Interviewer: A histidine on one of the target's strands meets the starting minibinder through both its backbone and its ring. It belongs to a Paenibacillus protein, described as a peptidase C-terminal archaeal/bacterial domain-containing protein.

The target sequence, possibly a single domain, is: MLIQATIAPETSESTSNIGDMVVPFAAKMSYTFHDLYPNESIDTDAFTISSTQDIKLTLVQYPVSGSGGTANVRYNLMRNGNIVATLSVNKNYTSTNTTLTFTNAPAGTYYFRIVNQGIPDVDGNGYVN

The starting binder is: RYRAKALGRAHWEDREARRAELVYVLDRFAGADPVPILQVRFGLSEAQAERLVAEYEEVKRER

Predicted starting complex, target first:
């Protein structure tokens, strides 16, 4: 099954209602990667949605310090080991973020497989609320 | 060189991993206001980001 996906150019700031933990995320999932090599991939923690809804991945991505160039990263939405949607972001986001929207996803358990498909080594952070 | 892959929530709950991440991120942007940087990256409230900035400042004094 394929899920329709779009890149939203909106910057969104999301606040967590998690208690007083030093790094409390209300997000269903978050990740950080550093120095992801070209053609290397990582899988995020899984997250569950309880009803049909949009999945919104908010992220930053940029070349490692001193590298130069442009981050080009593919975000594969995974379910049961299959890619059900994919979007690529070929732009640096450092002090602002971008949100990828995967519309009308059925209830279930998902994760992202993130692939550096560009030239520089990249850093990145992201979350799903 | 520091490499980490798919650091999840558990890494943020680990004090040493969290402090290493704060150094990695905020040292790169030294000269910019760290609070919005953390908010944008990790979806934190201002108060949560301020607590992490305070922890970062503590780490800096220890170096």

How are swaps in the binder judged?

Designer: The structures are computer models, and each effect on binding is predicted from them rather than measured. Every variant is compared with the working design, the best so far.

Interviewer: Take R41E with E55R. What do the original residues touch?

Designer: R41, in the binder's third helix, rests against target V60, Y62 and N125, hydrogen-bonding to Y62, N125 and the T94 backbone. E55, in the fourth helix, has no lasting contact. The pair is predicted to be harmful and is dropped. No reliable bound arrangement emerges; losing the arginine's bonds may matter, but either charge reversal could be responsible.

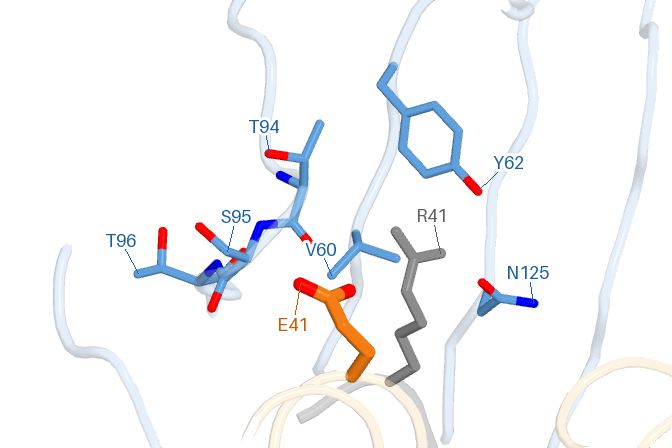
R41E on the earlier pose near target V60, Y62 and N125, with the old side chain gray, the new one orange and target residues blue. Only one of the repeated predictions is pictured each time, with dashes for its possible hydrogen bonds; only those that persist from model to model count as bonds in the text.

Interviewer: What about L7F, in a loop whose backbone bonds to that of target T32?

Designer: It comes out ahead in the prediction and becomes the working design. Phenylalanine keeps that bond and lays its ring against T32, probably burying more surface. Binder E21 also gains hydrogen bonds to target T32 and N125.

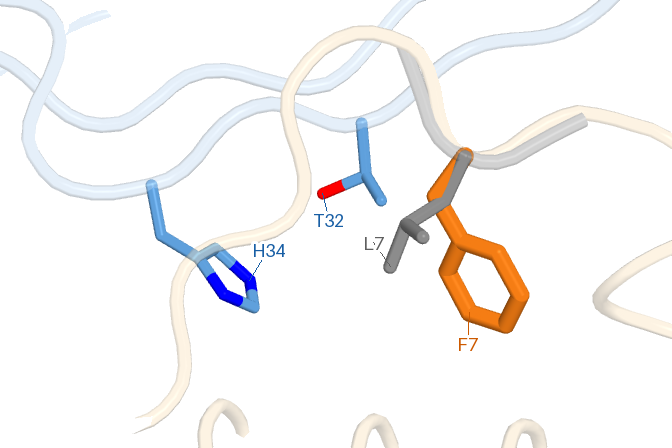
L7F beside target T32 and H34.

Interviewer: And A32E with F42Y?

Designer: Loop residue A32 has no regular partner, while F42, in the third helix, touches target F25 and N125. Together the swaps are predicted to be helpful, and both stay. E32 hydrogen-bonds to target S95 and Y42 to target N125, although binder F7 loses its backbone bond. Polar groups plausibly suit these polar neighbors, but the credit can't be divided.

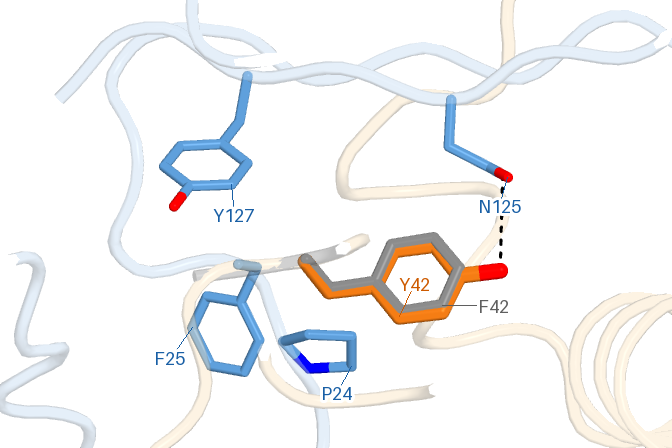
F42Y among target P24, F25, N125 and Y127.

Interviewer: How does R41W fare, replacing the arginine beside target V60, Y62, T94 and N125?

Designer: It falls far behind in the prediction, so arginine stays. Tryptophan still reaches those residues, but loses the hydrogen bonds to Y62 and N125. Binder F29, E32 and I37 lose contacts too, suggesting that the bulky double ring disturbs the surrounding fit.

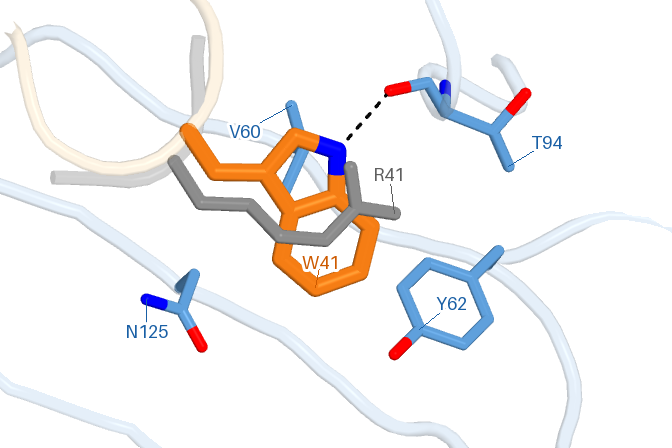
R41W with target V60, Y62, T94 and N125.

Interviewer: What happens with Y24H and L44K?

Designer: Y24, in the second helix, lies against target H34 and D123 and hydrogen-bonds to the latter. Loop residue L44 touches target P24. This variant is predicted to be very harmful and is set aside. Its placement is uncertain. Both swaps reduce hydrophobic character at the interface, which may be the cost.

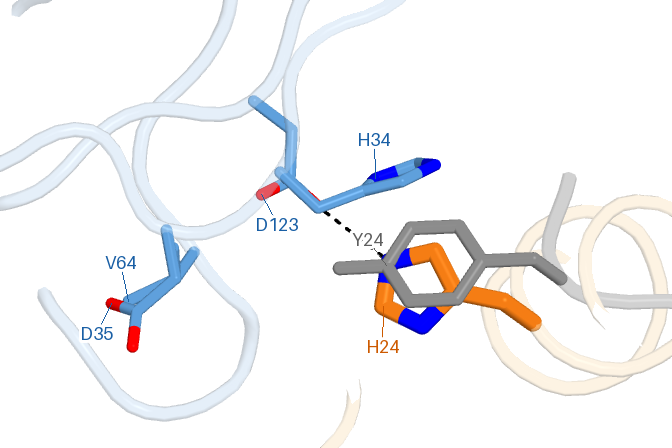
Y24H near target H34, V64 and D123.

Interviewer: H11L changes a first-helix residue with no consistent target contact. What follows?

Designer: The swap is predicted to be helpful and is carried forward. Leucine finds no steady partner here either. Binder V40 gains packing against target S95 and T96, while hydrogen bonds elsewhere come and go. The contacts don't clearly explain the gain, though leucine's preference for helices might contribute.

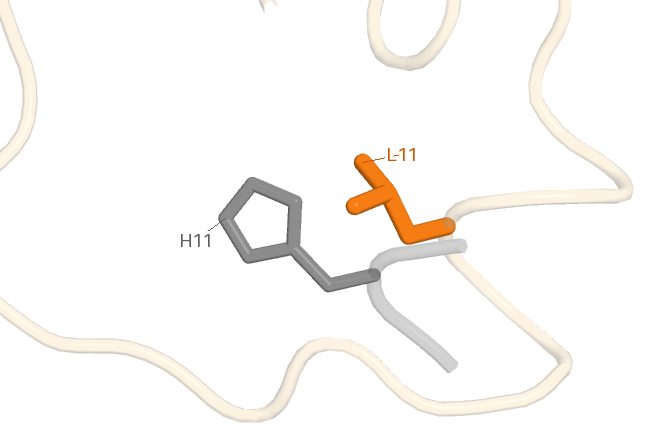
H11L, with no target residue near enough to draw.

Interviewer: How about A6Y with R15P?

Designer: A6, on the binder's strand, touches target D45; R15, in the second helix, has no stable contact. The prediction puts this pair ahead, and both join the working design. The binder shifts, with Y6 packing against target T32 and pairing with its backbone. Binder A4 pairs with target H34, and binder K5 forms a salt bridge with target E40. Better strand pairing is a plausible reason, though proline's share is unknown.

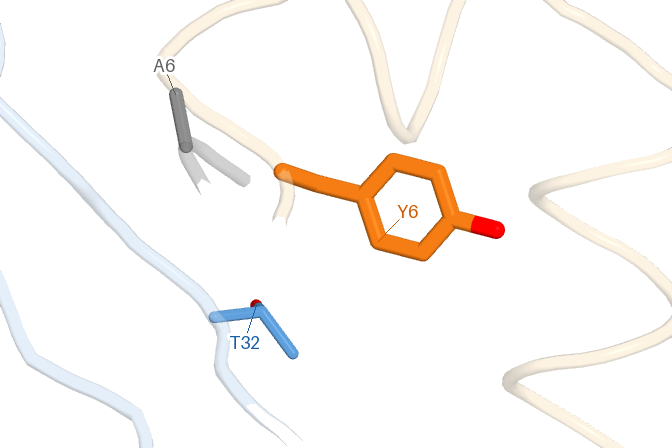
A6Y beside target T32, with the old binder laid onto the new pose.

Interviewer: Consider E32Y with R41Y.

Designer: E32 now only grazes target S95, while R41 contacts target V60, Y62 and N125. The variant comes out far behind in the prediction and is discarded. Y32 has no lasting partner. Y41 sits against target V60, Y62 and T94 but loses N125, and binder R28 loses its links to target P63, S65 and D123. As with tryptophan, a large ring may unsettle its neighbors.

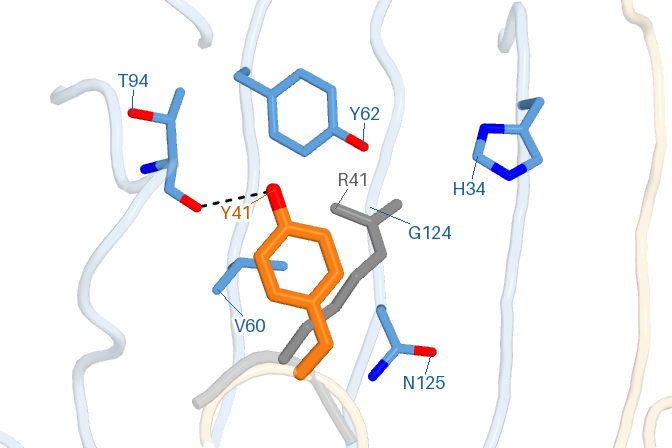
R41Y among target V60, Y62, T94 and N125.

Interviewer: What does R3F do?

Designer: R3, in the opening loop, touches target D35 and Y37, bonds to the D35 backbone and forms a salt bridge with E40. Phenylalanine is predicted to be harmful, so R3 remains. The ring makes no steady contact and the binder shifts, probably because it supplies neither a positive charge nor a side-chain hydrogen bond.

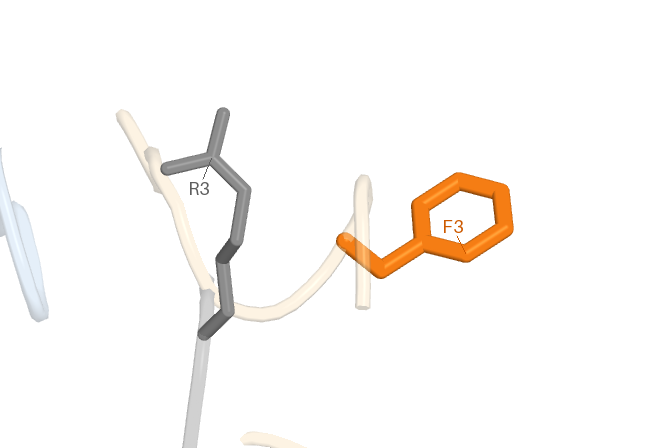
R3F with the old binder laid onto the new pose and no target residue close enough to draw.

Interviewer: And R3Q, at that same contact with target D35, Y37 and E40?

Designer: It also ends up behind in the prediction and isn't kept. Glutamine holds none of those contacts, and the strand pairing rearranges. Since glutamine can hydrogen-bond, polarity alone seems insufficient beside these acidic residues.

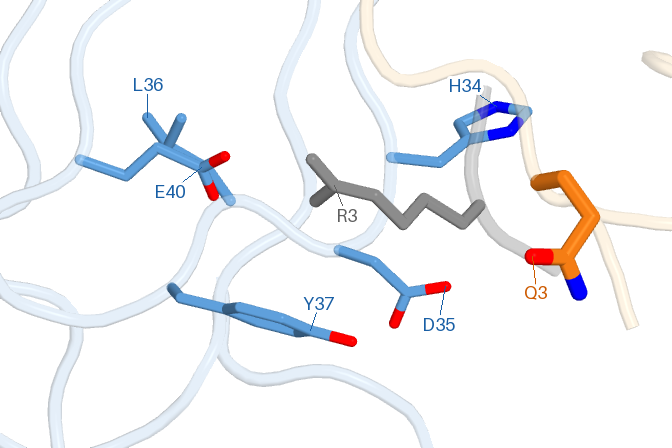
R3Q near target D35, Y37 and E40.

Interviewer: Y6E replaces the tyrosine lying along target T32. What is the result?

Designer: It is predicted to be harmful, leaving the working design unchanged. The binder moves, and its R3 loses contacts with target D35 and Y37. The glutamate lands near target D45, where like charges probably repel.

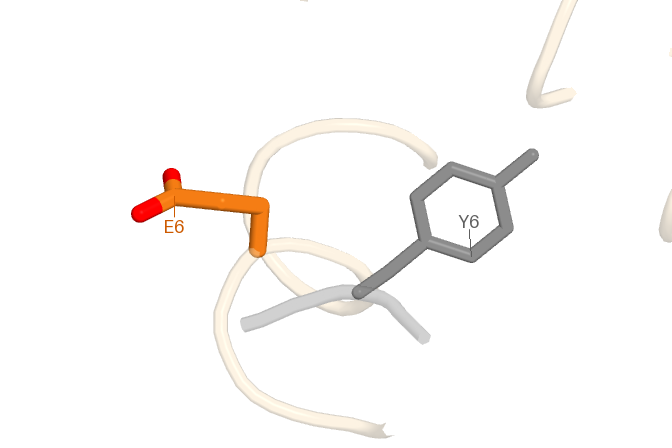
Y6E with the old binder laid onto the new pose and no target residue within drawing range.

Interviewer: What if that tyrosine beside target T32 undergoes Y6I instead?

Designer: That comes out behind in the prediction, so tyrosine stays. Isoleucine touches target T44 in place of T32, and binder K5 loses its salt bridge. Isoleucine generally suits strands, so the loss may reflect how its branched shape fits here.

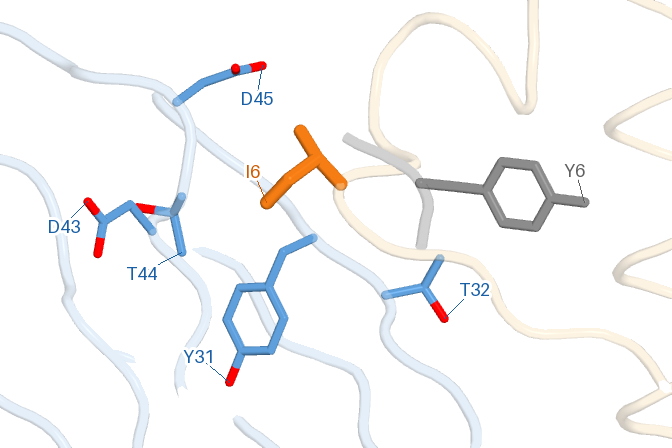
Y6I with target T32, T44 and D45.

Interviewer: Take Y6A with Y24E, replacing the tyrosines against target T32 and against target H34 and D123.

Designer: The pair is predicted to be very harmful, and neither is kept. The model can't place the binder reliably. Both rings are gone, and E24 could repel target D123, but those effects aren't separated.

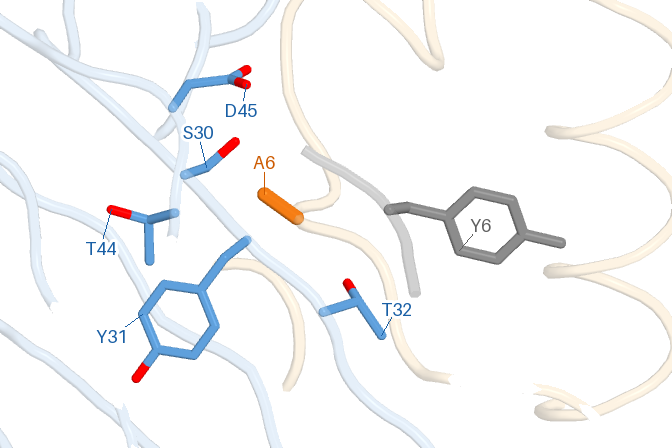
Y6A near target Y31, T32 and D45.

Interviewer: And Y24K with F29P?

Designer: Y24 meets target H34 and D123, and loop residue F29 leans on target Y62 and T94. This variant lands far behind in the prediction and is dropped. There is no trustworthy pose to inspect. Lysine might complement the aspartate, but lost aromatic packing or a loop constrained by proline could outweigh that.

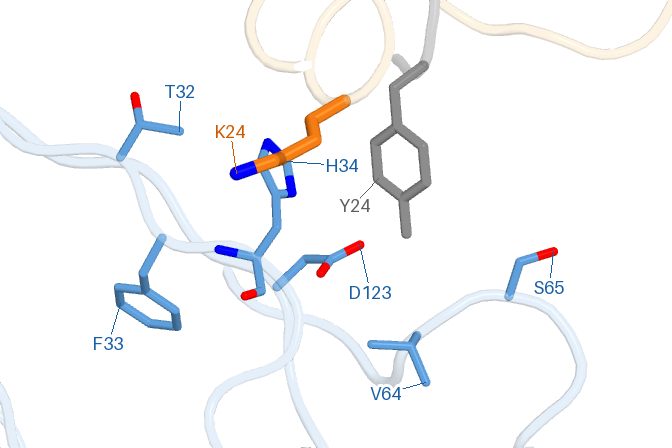
Y24K on the earlier pose, near target H34 and D123.

Interviewer: What about F7P with R41H?

Designer: F7 now touches target Y31 and T44, while R41 still meets target V60, Y62 and N125. The combination is predicted to be helpful and becomes the working design. P7 rests on target T44 and makes a backbone bond with D45. H41 stays against target V60 and Y62, hydrogen-bonding to N125 and the T94 backbone. A compact polar ring may fit where larger ones don't, and proline may steady the loop, but neither swap appears alone.

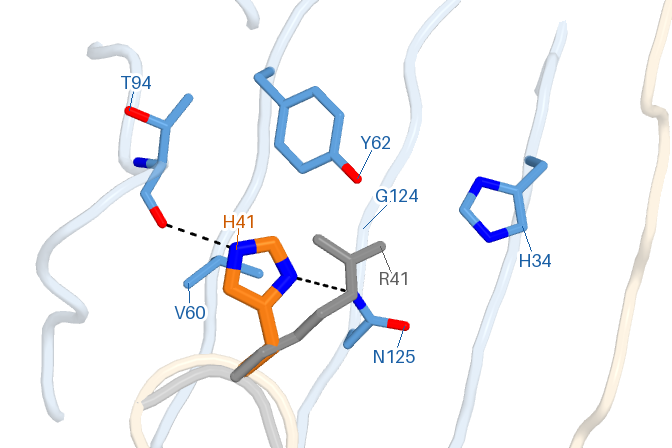
R41H among target V60, Y62, T94 and N125.

Interviewer: How do R9E and E21Y fare together?

Designer: R9, in the first helix, just brushes target F25, S30 and D45. E21, in the second, touches and hydrogen-bonds to target H34. The prediction leaves this variant far behind, so both originals stay. Its binding mode is unresolved. Tyrosine might crowd the histidine, or the new glutamate might repel target D45.

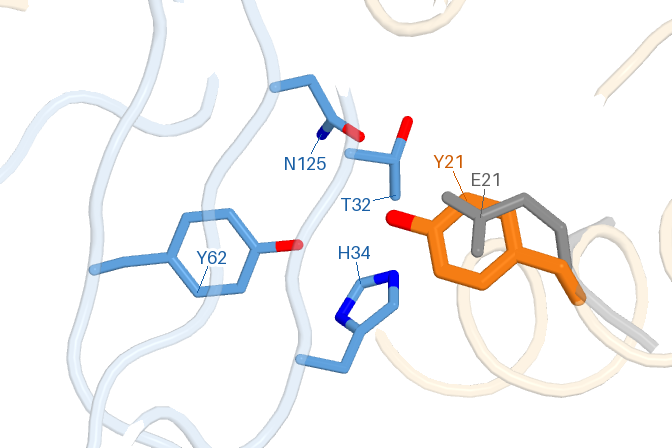
E21Y on the earlier pose, near target T32, H34 and N125.

Interviewer: Y24F removes the hydroxyl that bonds to target D123. Does that matter?

Designer: It is predicted to be harmless, with no clear gain, so Y24 stays. Phenylalanine still lies against target H34 and D123, although the hydrogen bond disappears, along with binder R28's salt bridge to D123. The ring therefore seems to matter more than the hydroxyl.

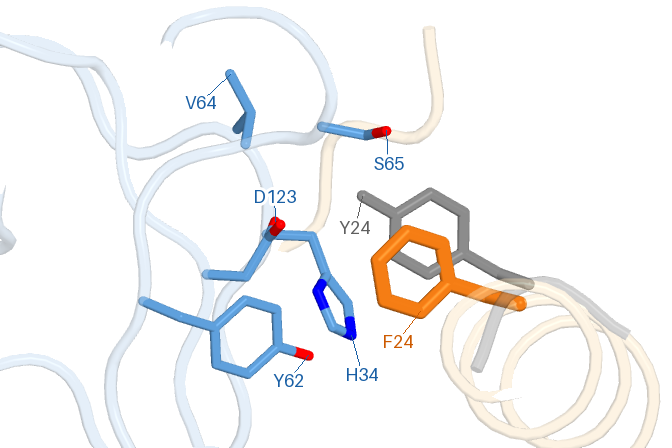
Y24F beside target H34 and D123.

Interviewer: And R3K, where arginine meets target D35, Y37 and E40?

Designer: It comes out about level in the prediction, and R3 is retained. Lysine reproduces the packing, the hydrogen bond and the salt bridge. Set beside phenylalanine and glutamine, that points to positive charge as the useful feature.

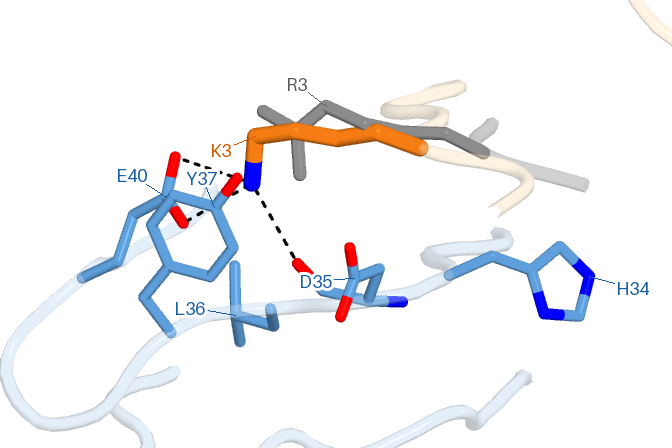
R3K with target D35, Y37 and E40.

Interviewer: Which design is best overall?

Designer: The one carrying A6Y, L7P, H11L, R15P, A32E, R41H and F42Y. It comes out far ahead of the start in the prediction, with a confidently modelled interface.

Its sequence is: RYRAKYPGRALWEDPEARRAELVYVLDRFAGEDPVPILQVHYGLSEAQAERLVAEYEEVKRER

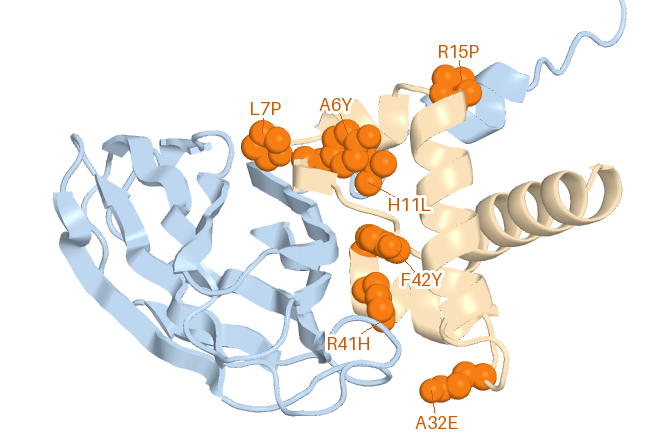
The final complex, with the target pale blue, the binder pale orange and side chains that differ from the start as orange spheres.

Interviewer: So what does this target want from a binder?

Designer: The predictions favor a short binder strand whose positions 4 and 6 pair with the backbone of target H34 and T32. At 6, they prefer tyrosine to isoleucine or glutamate. At 3, they favor arginine or lysine, facing target D35 and E40, over phenylalanine or glutamine.

On the binder's helices, they favor tyrosine or phenylalanine at 24, against target H34 and D123. Position 41 suits histidine, seen alongside proline at 7, or arginine, each combining packing with hydrogen bonds around target Y62 and N125. Binder E21, R28, F29, V40 and Y42 fill out that face. The predictions argue against tryptophan at 41 and, less certainly because the swaps come in pairs, against tyrosine or glutamate there and histidine or charged residues at 24.